The target was molybdopterin converting factor, subunit 1, from bacteria.

Target sequence: MKIEIRLFATFREGRFKKEVWDLPEGTKVIDVLNRLGIKPEEIAILLVNGLDAEPDRVLKDGDYISLFPPVGGG

Starting antibody Fv, numbered sequentially along each chain: VH: QVQLVQSGAEVKKPGASVKVSCKASGYNFTSSRINWMRQAPGQGLEWMGWIAPNVGATKYADKFQGRVTFTLDTSISTAYMELSRLRSDDTAVYYCARAIPMDPPGGYYWGQGTLVTVSS VL: DVVMTQSPLSLPVTLGQPASISCRSSQSVDDEEGLTFLHWYLQKPGQSPQLLIYKISNRASGVPDRFSGSGSGTDFTLKISRVEAEDVGVYYCMQESPFTPTFGQGTKLEIK

Computed backbone of the complex, before any changes:
């Protein structure tokens, strides 16, 4: 299945803005985070298809993940 | 099943502060943001902001910036909203809410609401 | 913050007649990145708001097909083809974005 990964702000540094990965069926959000070297504790906003999502969510073909780090000050 | 249980109604005088609690159960508390909203009698909903329990990051609506503080106690899966320098127009029902982490978008689990009355 | 403006704010309707609610945003609700959405909610008396229409035009589960949503850019409309007694309540449009979601003022629908 194909998953699009969108990184924002400092998550882009040393990585990318947007990539499409070909991943096995049953892959979870946490599996993608592990491959990126990003811990859930580093993420302020985790979205799948623009929606707040949990790291244990199972991904589907065509899903897109958006990751935002803390950007200073609430 | 996901539940958000809020603290009971409060009566406050102008100039005081109020702290509303929201105890979460039925999901991993650190996995999604807690939103705070309010609704004055006969008025519409207002979004006050959110807190991300995983990192403690906050976002406050412009209207409340400087008067509202969100905090957490993750050991008891509880979020807090403190509103200071209360005025009579802060009389409202205050809600915590968590976005449902599944399709379709836009669904929320809501707390039962906490009435805060500000009167002299 | 994006300001959402609804009209009318009060909507008395005869049973079985159509109703229409308008929502305008101060900034475009542009879904180019798939991160900003326009939703409609119904808050029935004594209840929490419930999702009615998501992403402009999609009905939430269990919502009758007499409800429809449309629009783009800054102008959005919720329509009820035939109002029923159970439709009484306050309707909100809401723009959802990653950082700062905002609601319209609400439209109170009543049976006259």
């Amino acid at each position: 299945m194909k998953i699009e990964i969108r990184l924002f702000a400092t998550f882009r540094e040393g990585r990318f803005k947007k990539e499409v990965w070909d991943l096995p069926e049953g892959t979870k959000v946490i599996d993608v985070l592990n491959r990126l070297g990003i811990k859930p504790e580093e993420i302020a906003i985790l979205l799948v298809n623009g929606l707040d999502a949990e790291p244990d969510r199972v991904l589907k073909d065509g899903d897109y993940i958006s990751l935002f780090p803390p950007v200073g000050g609430g | 099943q996901v539940q958000l249980v809020q603290s009971g109604a409060e009566v406050k005088k102008p100039g005081a502060s109020v702290k509303v609690s929201c105890k979460a159960s039925g999901y991993n508390f650190t996995s999604s943001r807690i939103n705070w909203m309010r609704q004055a009698p006969g008025q519409g909903l207002e979004w006050m902001g959110w807190i991300a329990p995983n990192v403690g990051a906050t976002k406050y609506a412009d209207k409340f910036q400087g008067r509202v503080t969100f905090t957490l106690d993750t050991s008891i899966s509880t979020a807090y909203m403190e509103l200071s320098r209360l005025r009579s127009d802060d009389t409202a029902v205050y809600y915590c809410a968590r976005a449902i982490p599944m399709d379709p978008p836009g669904g929320y689990y809501w707390g039962q609401g906490t009435l805060v009355t500000v009167s002299s | 913050d994006v300001v959402m403006t609804q009209s009318p704010l009060s909507l008395p309707v005869t049973l079985g007649q159509p109703a229409s609610i308008s929502c305008r945003s101060s900034q475009s609700v542009d879904d180019e990145e798939g991160l900003t959405f326009l939703h409609w909610y119904l808050q029935k008396p004594g209840q929490s708001p419930q999702l009615l229409i998501y992403k402009i035009s999609n009905r939430a589960s269990g919502v009758p097909d007499r409800f429809s949503g449309s629009g783009s850019g800054t102008d959005f409309t919720l329509k009820i083809s035939r109002v029923e007694a159970e439709d009484v309540g306050v309707y909100y449009c809401m723009q959802e974005s990653p950082f700062t979601p905002t609601f319209g003022q609400g439209t109170k629908l009543e049976i006259k």

All structures and binding outcomes here were predicted by computation, and none was measured.

The first design changed heavy proline 101 to isoleucine in CDR-H3, where the proline had rested against target Glu54. The model predicted impaired binding, and the starting antibody remained the parent sequence. No reliable complex emerged to explain why, although proline's rigid ring may have helped shape the loop.

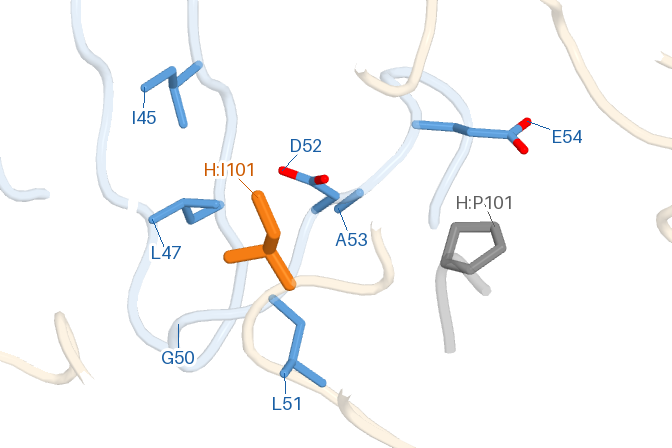
Heavy proline 101 to isoleucine, overlaid on the parent pose near target Leu51 and Glu54, with the old side chain gray, the new one orange and target residues blue. These views use one predicted model apiece and draw its polar contacts as dashes; the description keeps to bonds found in a majority of the models.

The second design changed heavy threonine 58 to valine in CDR-H2, replacing a hydroxyl with a methyl in a residue that had touched target Gly74. The edit was expected to leave affinity about intact and was not kept. Valine made no consistent contact, suggesting that this one mattered little.

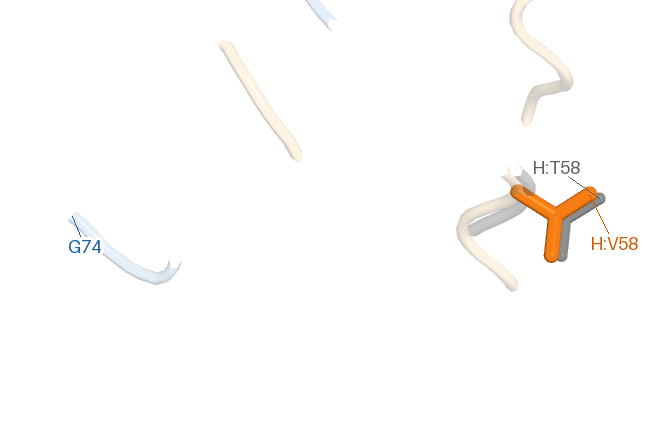
Heavy threonine 58 to valine beside target Gly74.

The third design combined heavy arginine 33 to asparagine in CDR-H1 with heavy asparagine 54 to methionine in CDR-H2. The arginine had lain against target Ile45 and formed a salt bridge with Asp52, while heavy Asn54 had hydrogen-bonded to the target backbone at Pro40 and Ile43. Introducing the pair decreased predicted affinity, and it was dropped. The pose was uncertain, but neither replacement offered the chemistry for the original polar bonds.

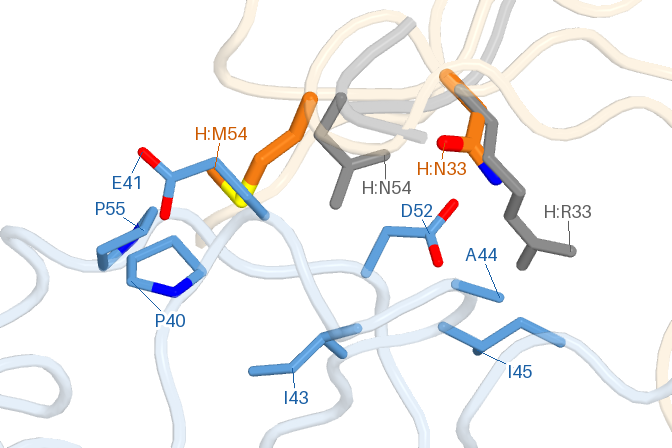
Heavy arginine 33 to asparagine and asparagine 54 to methionine, overlaid on the parent pose near target Pro40, Ile43 and Asp52.

Next came light phenylalanine 37 to valine in CDR-L1 and light phenylalanine 99 to tryptophan in CDR-L3. The first ring had touched target Gly50 and Leu51, the second Ile45 and Phe68. Modelled binding was essentially unaltered, so the parent sequence stayed. Valine only grazed target Gly50, while tryptophan kept both hydrophobic partners and reached target Val71. Losses and gains may have cancelled.

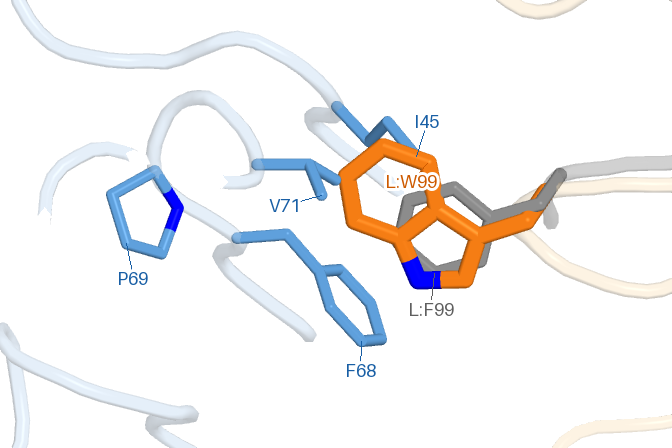
Light phenylalanine 99 to tryptophan near target Ile45, Phe68 and Val71.

The fifth design changed heavy arginine 33 to glutamate, reversing the charge paired with target Asp52. This was expected to lower affinity and was set aside. No dependable pose was found, but placing one carboxylate near another plausibly turned attraction into repulsion.

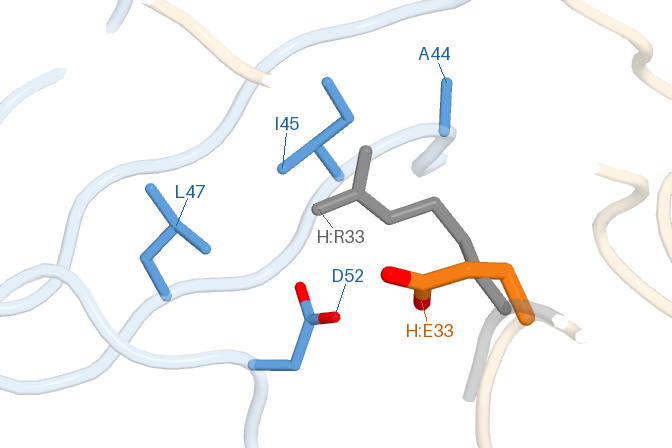
Heavy arginine 33 to glutamate, overlaid on the parent pose near target Ile45 and Asp52.

The sixth design changed light glycine 34 to aspartate in CDR-L1, where the glycine's backbone had hydrogen-bonded to target Tyr64. The edit increased predicted affinity and entered the parent sequence. Aspartate kept that bond and also leaned against the tyrosine, supplying surface that glycine lacked. Its charge may also have suited nearby target Arg6.

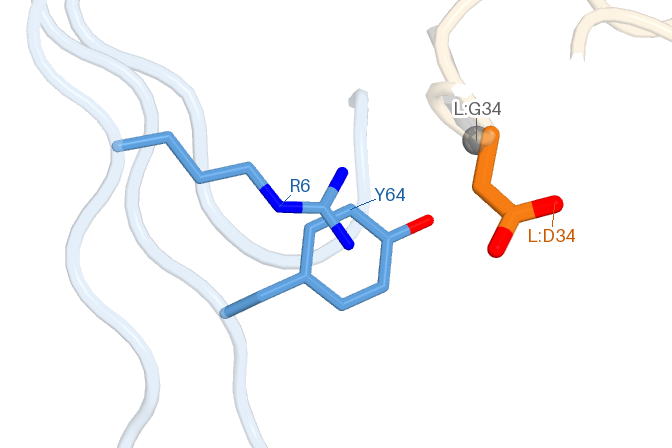
Light glycine 34 to aspartate near target Arg6 and Tyr64.

The seventh design combined heavy arginine 33 to asparagine, heavy valine 55 to asparagine, light leucine 35 to aspartate and light phenylalanine 37 to serine. On the target, the arginine had paired with Asp52, the valine had touched Ala44 and Pro70, the leucine had brushed a patch including Phe8 and Phe68, and the phenylalanine had met Gly50. The model indicated severely impaired binding, and none of the edits was kept. The pose was unreliable, but losing a salt bridge and several nonpolar side chains together was a likely cause.

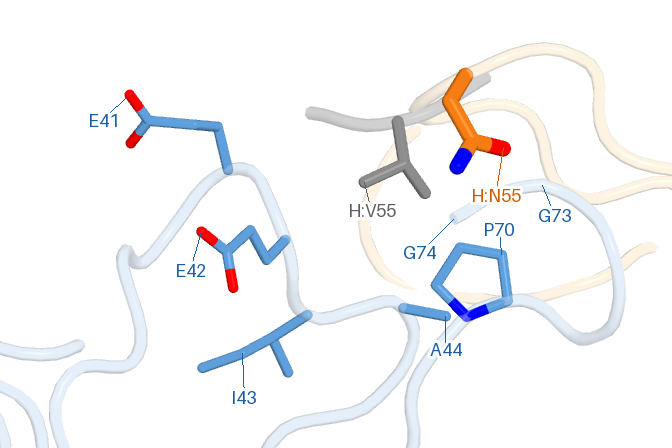
Heavy valine 55 to asparagine near target Glu42, Ala44 and Pro70.

The eighth design paired heavy lysine 59 to leucine in CDR-H2 with light phenylalanine 99 to glutamate. The lysine had no regular partner, whereas the ring had sat on target Ile45 and Phe68. The pair was expected to raise affinity and was carried forward. Leucine also found no partner, and glutamate only skimmed target Ile45 and Val71. Elsewhere, light Glu33 gained salt bridges to target Arg6 and Lys18, so the benefit may have been indirect, and neither edit could be credited alone.

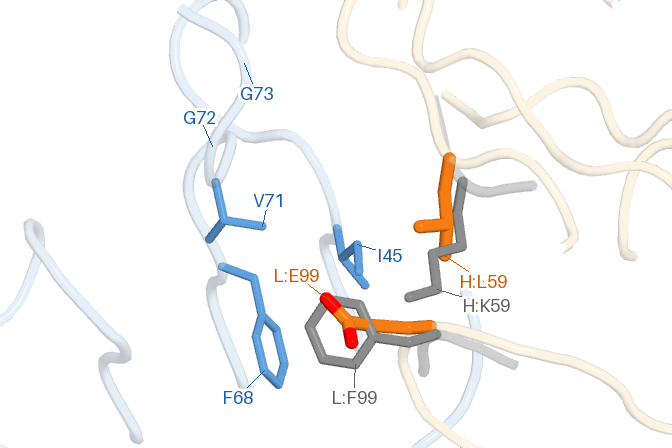
Light phenylalanine 99 to glutamate and heavy lysine 59 to leucine near target Ile45, Phe68 and Val71.

The ninth design revisited heavy proline 101 to isoleucine in this updated parent sequence, where proline still touched target Glu54. Introducing it decreased computed affinity, and it was dropped. Isoleucine met target Leu51 instead, and neighboring loop residues gained contacts, but hydrogen bonds from heavy Ser31 to target Glu54 and heavy Asp103 to target Asn49 disappeared. The rearrangement apparently cost more than it returned in this background.

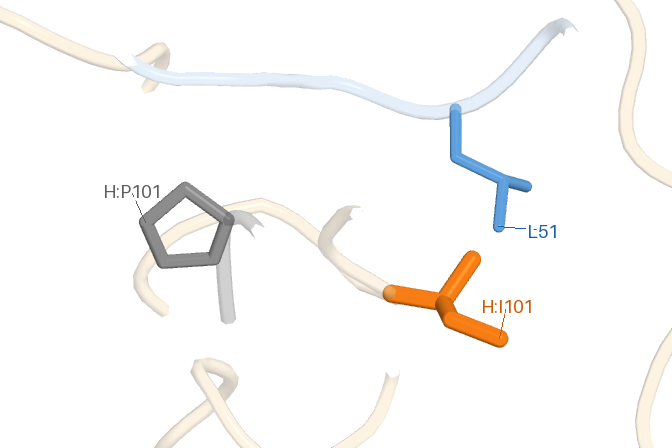
Heavy proline 101 to isoleucine near target Leu51, with the old binder overlaid on the new pose.

The tenth design changed heavy asparagine 54 to arginine, at the position bonded to the backbone of target Pro40 and Ile43. Modelled binding was impaired, and the parent sequence stood. Arginine kept both bonds and reached target Pro55, but heavy Ala52 lost target Ala44, and heavy Val55 lost target Glu42 and Pro70. Here the longer side chain may have unseated its neighbors.

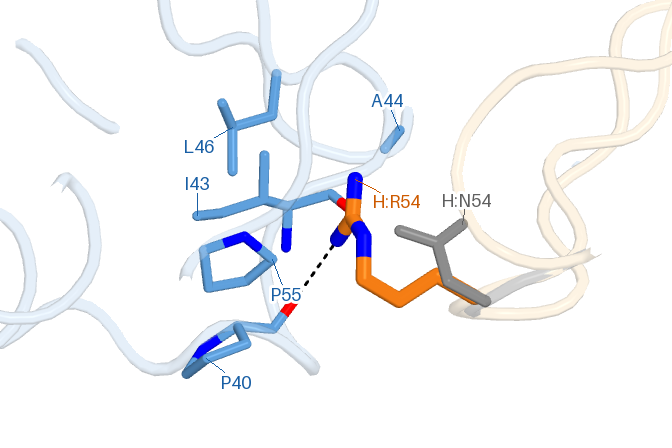
Heavy asparagine 54 to arginine near target Pro40, Ile43 and Pro55, with the old binder overlaid on the new pose.

The eleventh design combined heavy asparagine 54 to arginine, heavy proline 101 to isoleucine, light glutamate 99 back to phenylalanine and light proline 101 to alanine. The heavy residues had engaged target Pro40, Ile43 and Glu54. In CDR-L3, the glutamate had skimmed target Ile45 and Val71, and the proline had no lasting contact. Together the edits were expected to raise affinity greatly, and all entered the parent sequence.

Heavy Arg54 now lay along target Pro40 and Glu41 and bonded to the Ile43 backbone, and light Phe99 regained target Ile45 and Phe68. Heavy Ile101 made only glancing contact, and light Ala101 none that persisted, while heavy Ser32 and Arg33 gained contacts with target Asp52. Both heavy edits had fared worse alone, so context seemed to matter, though no single edit could be credited.

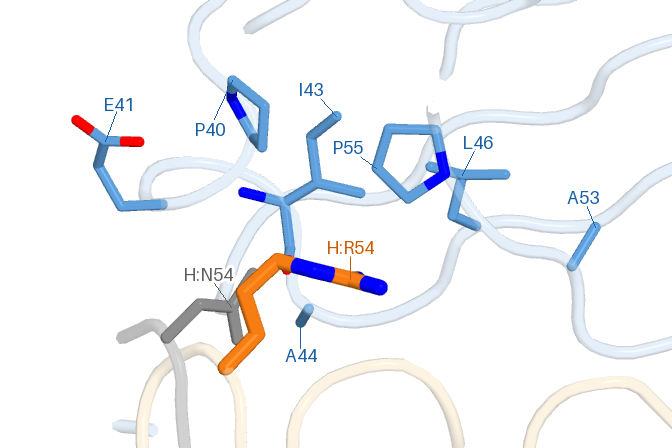
Heavy asparagine 54 to arginine near target Pro40, Glu41 and Ile43.

The twelfth design changed light aspartate 34 to asparagine, neutralizing the residue against target Tyr64. This decreased predicted affinity and was not retained. Asparagine made the same tyrosine contacts, yet heavy Ile100 and Met102 lost their backbone hydrogen bonds with target Asp52. Local contacts did not explain the result, but the similar shapes of the two side chains pointed to charge.

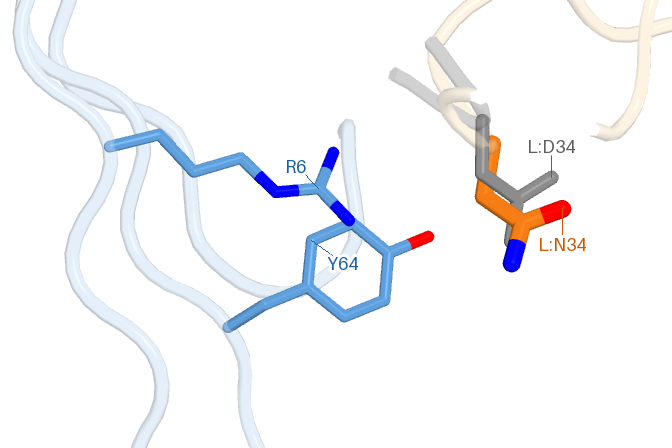
Light aspartate 34 to asparagine near target Arg6 and Tyr64.

The thirteenth design changed heavy arginine 33 to glutamine. The arginine had touched target Ile45 and held Asp52 through both its backbone and a salt bridge. The model predicted sharply impaired binding, and arginine stayed. No trustworthy pose resulted, but a neutral polar group evidently could not stand in for the charged one.

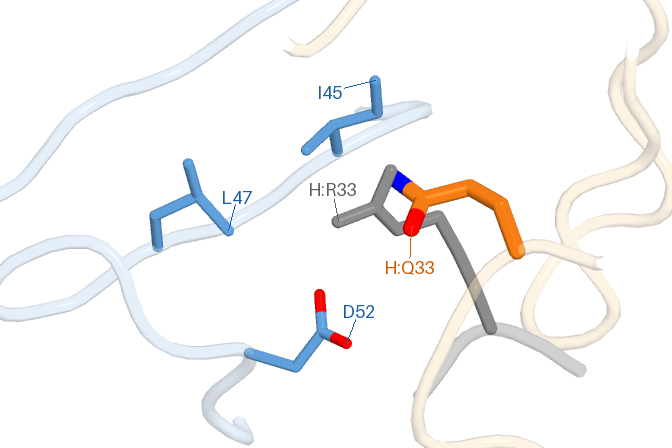
Heavy arginine 33 to glutamine near target Ile45, Leu47 and Asp52.

The fourteenth design paired heavy serine 31 to asparagine with heavy aspartate 103 to glycine. The serine had touched target Glu54, and the aspartate had formed a salt bridge with target Arg57. The pair was expected to lower affinity greatly and was discarded. Asparagine kept target Glu54 and added Pro55, but glycine only brushed Leu51, and several contacts with target Asp52 vanished. The lost bridge and a looser CDR-H3 were plausible causes, though the edits were not tested separately.

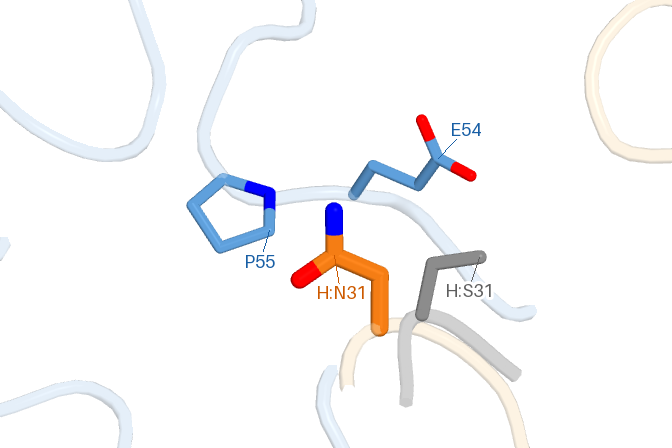
Heavy serine 31 to asparagine near target Glu54 and Pro55.

The fifteenth design changed heavy serine 32 to histidine and heavy arginine 33 to aspartate, both at positions contacting target Asp52. Introducing them decreased computed affinity steeply, and the parent sequence was retained. The binder could not be placed reliably, but charge repulsion, perhaps with crowding from histidine, would fit the result.

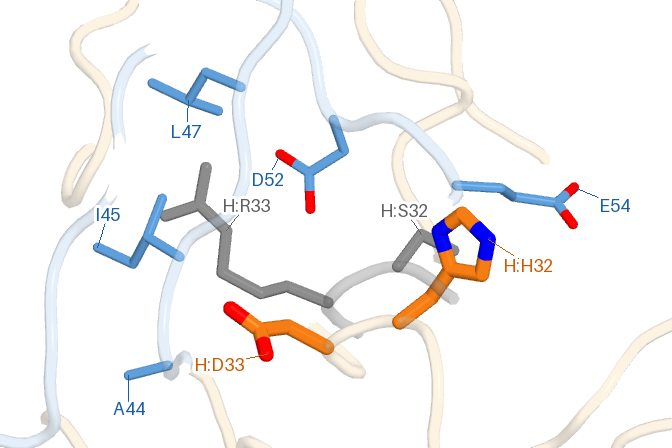
Heavy serine 32 to histidine and arginine 33 to aspartate, overlaid on the parent pose near target Ile45, Asp52 and Glu54.

The best overall was the eleventh design, with a confidently modelled interface and far better predicted binding than the start. It carried heavy Arg54, Leu59 and Ile101, and light Asp34 and Ala101.

Final sequence: VH: QVQLVQSGAEVKKPGASVKVSCKASGYNFTSSRINWMRQAPGQGLEWMGWIAPRVGATLYADKFQGRVTFTLDTSISTAYMELSRLRSDDTAVYYCARAIIMDPPGGYYWGQGTLVTVSS VL: DVVMTQSPLSLPVTLGQPASISCRSSQSVDDEEDLTFLHWYLQKPGQSPQLLIYKISNRASGVPDRFSGSGSGTDFTLKISRVEAEDVGVYYCMQESPFTATFGQGTKLEIK

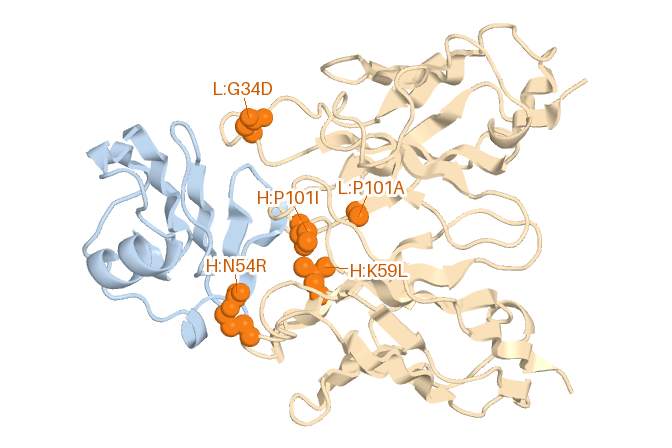
The whole final complex, with the target pale blue, the binder pale orange and side chains that differ from the start as orange spheres.

The predictions favored a binder centered on target Asp52, held by a salt bridge from heavy Arg33 and by the backbones of heavy Ile100 and Met102. They also favored acidic side chains at light 34, beside target Tyr64, and probably at heavy 103, opposite target Arg57. In the preferred interface, hydrophobic heavy Trp50 and light Leu35, Pro98 and Phe99 covered target Phe8, Ile45, Leu47 and Phe68, although an aromatic ring at light 99 was not indispensable. Heavy Arg54 and Ile101 were favored only as part of a combination. The clearest thing to avoid was replacing heavy Arg33, since every design that did so was predicted to bind more weakly.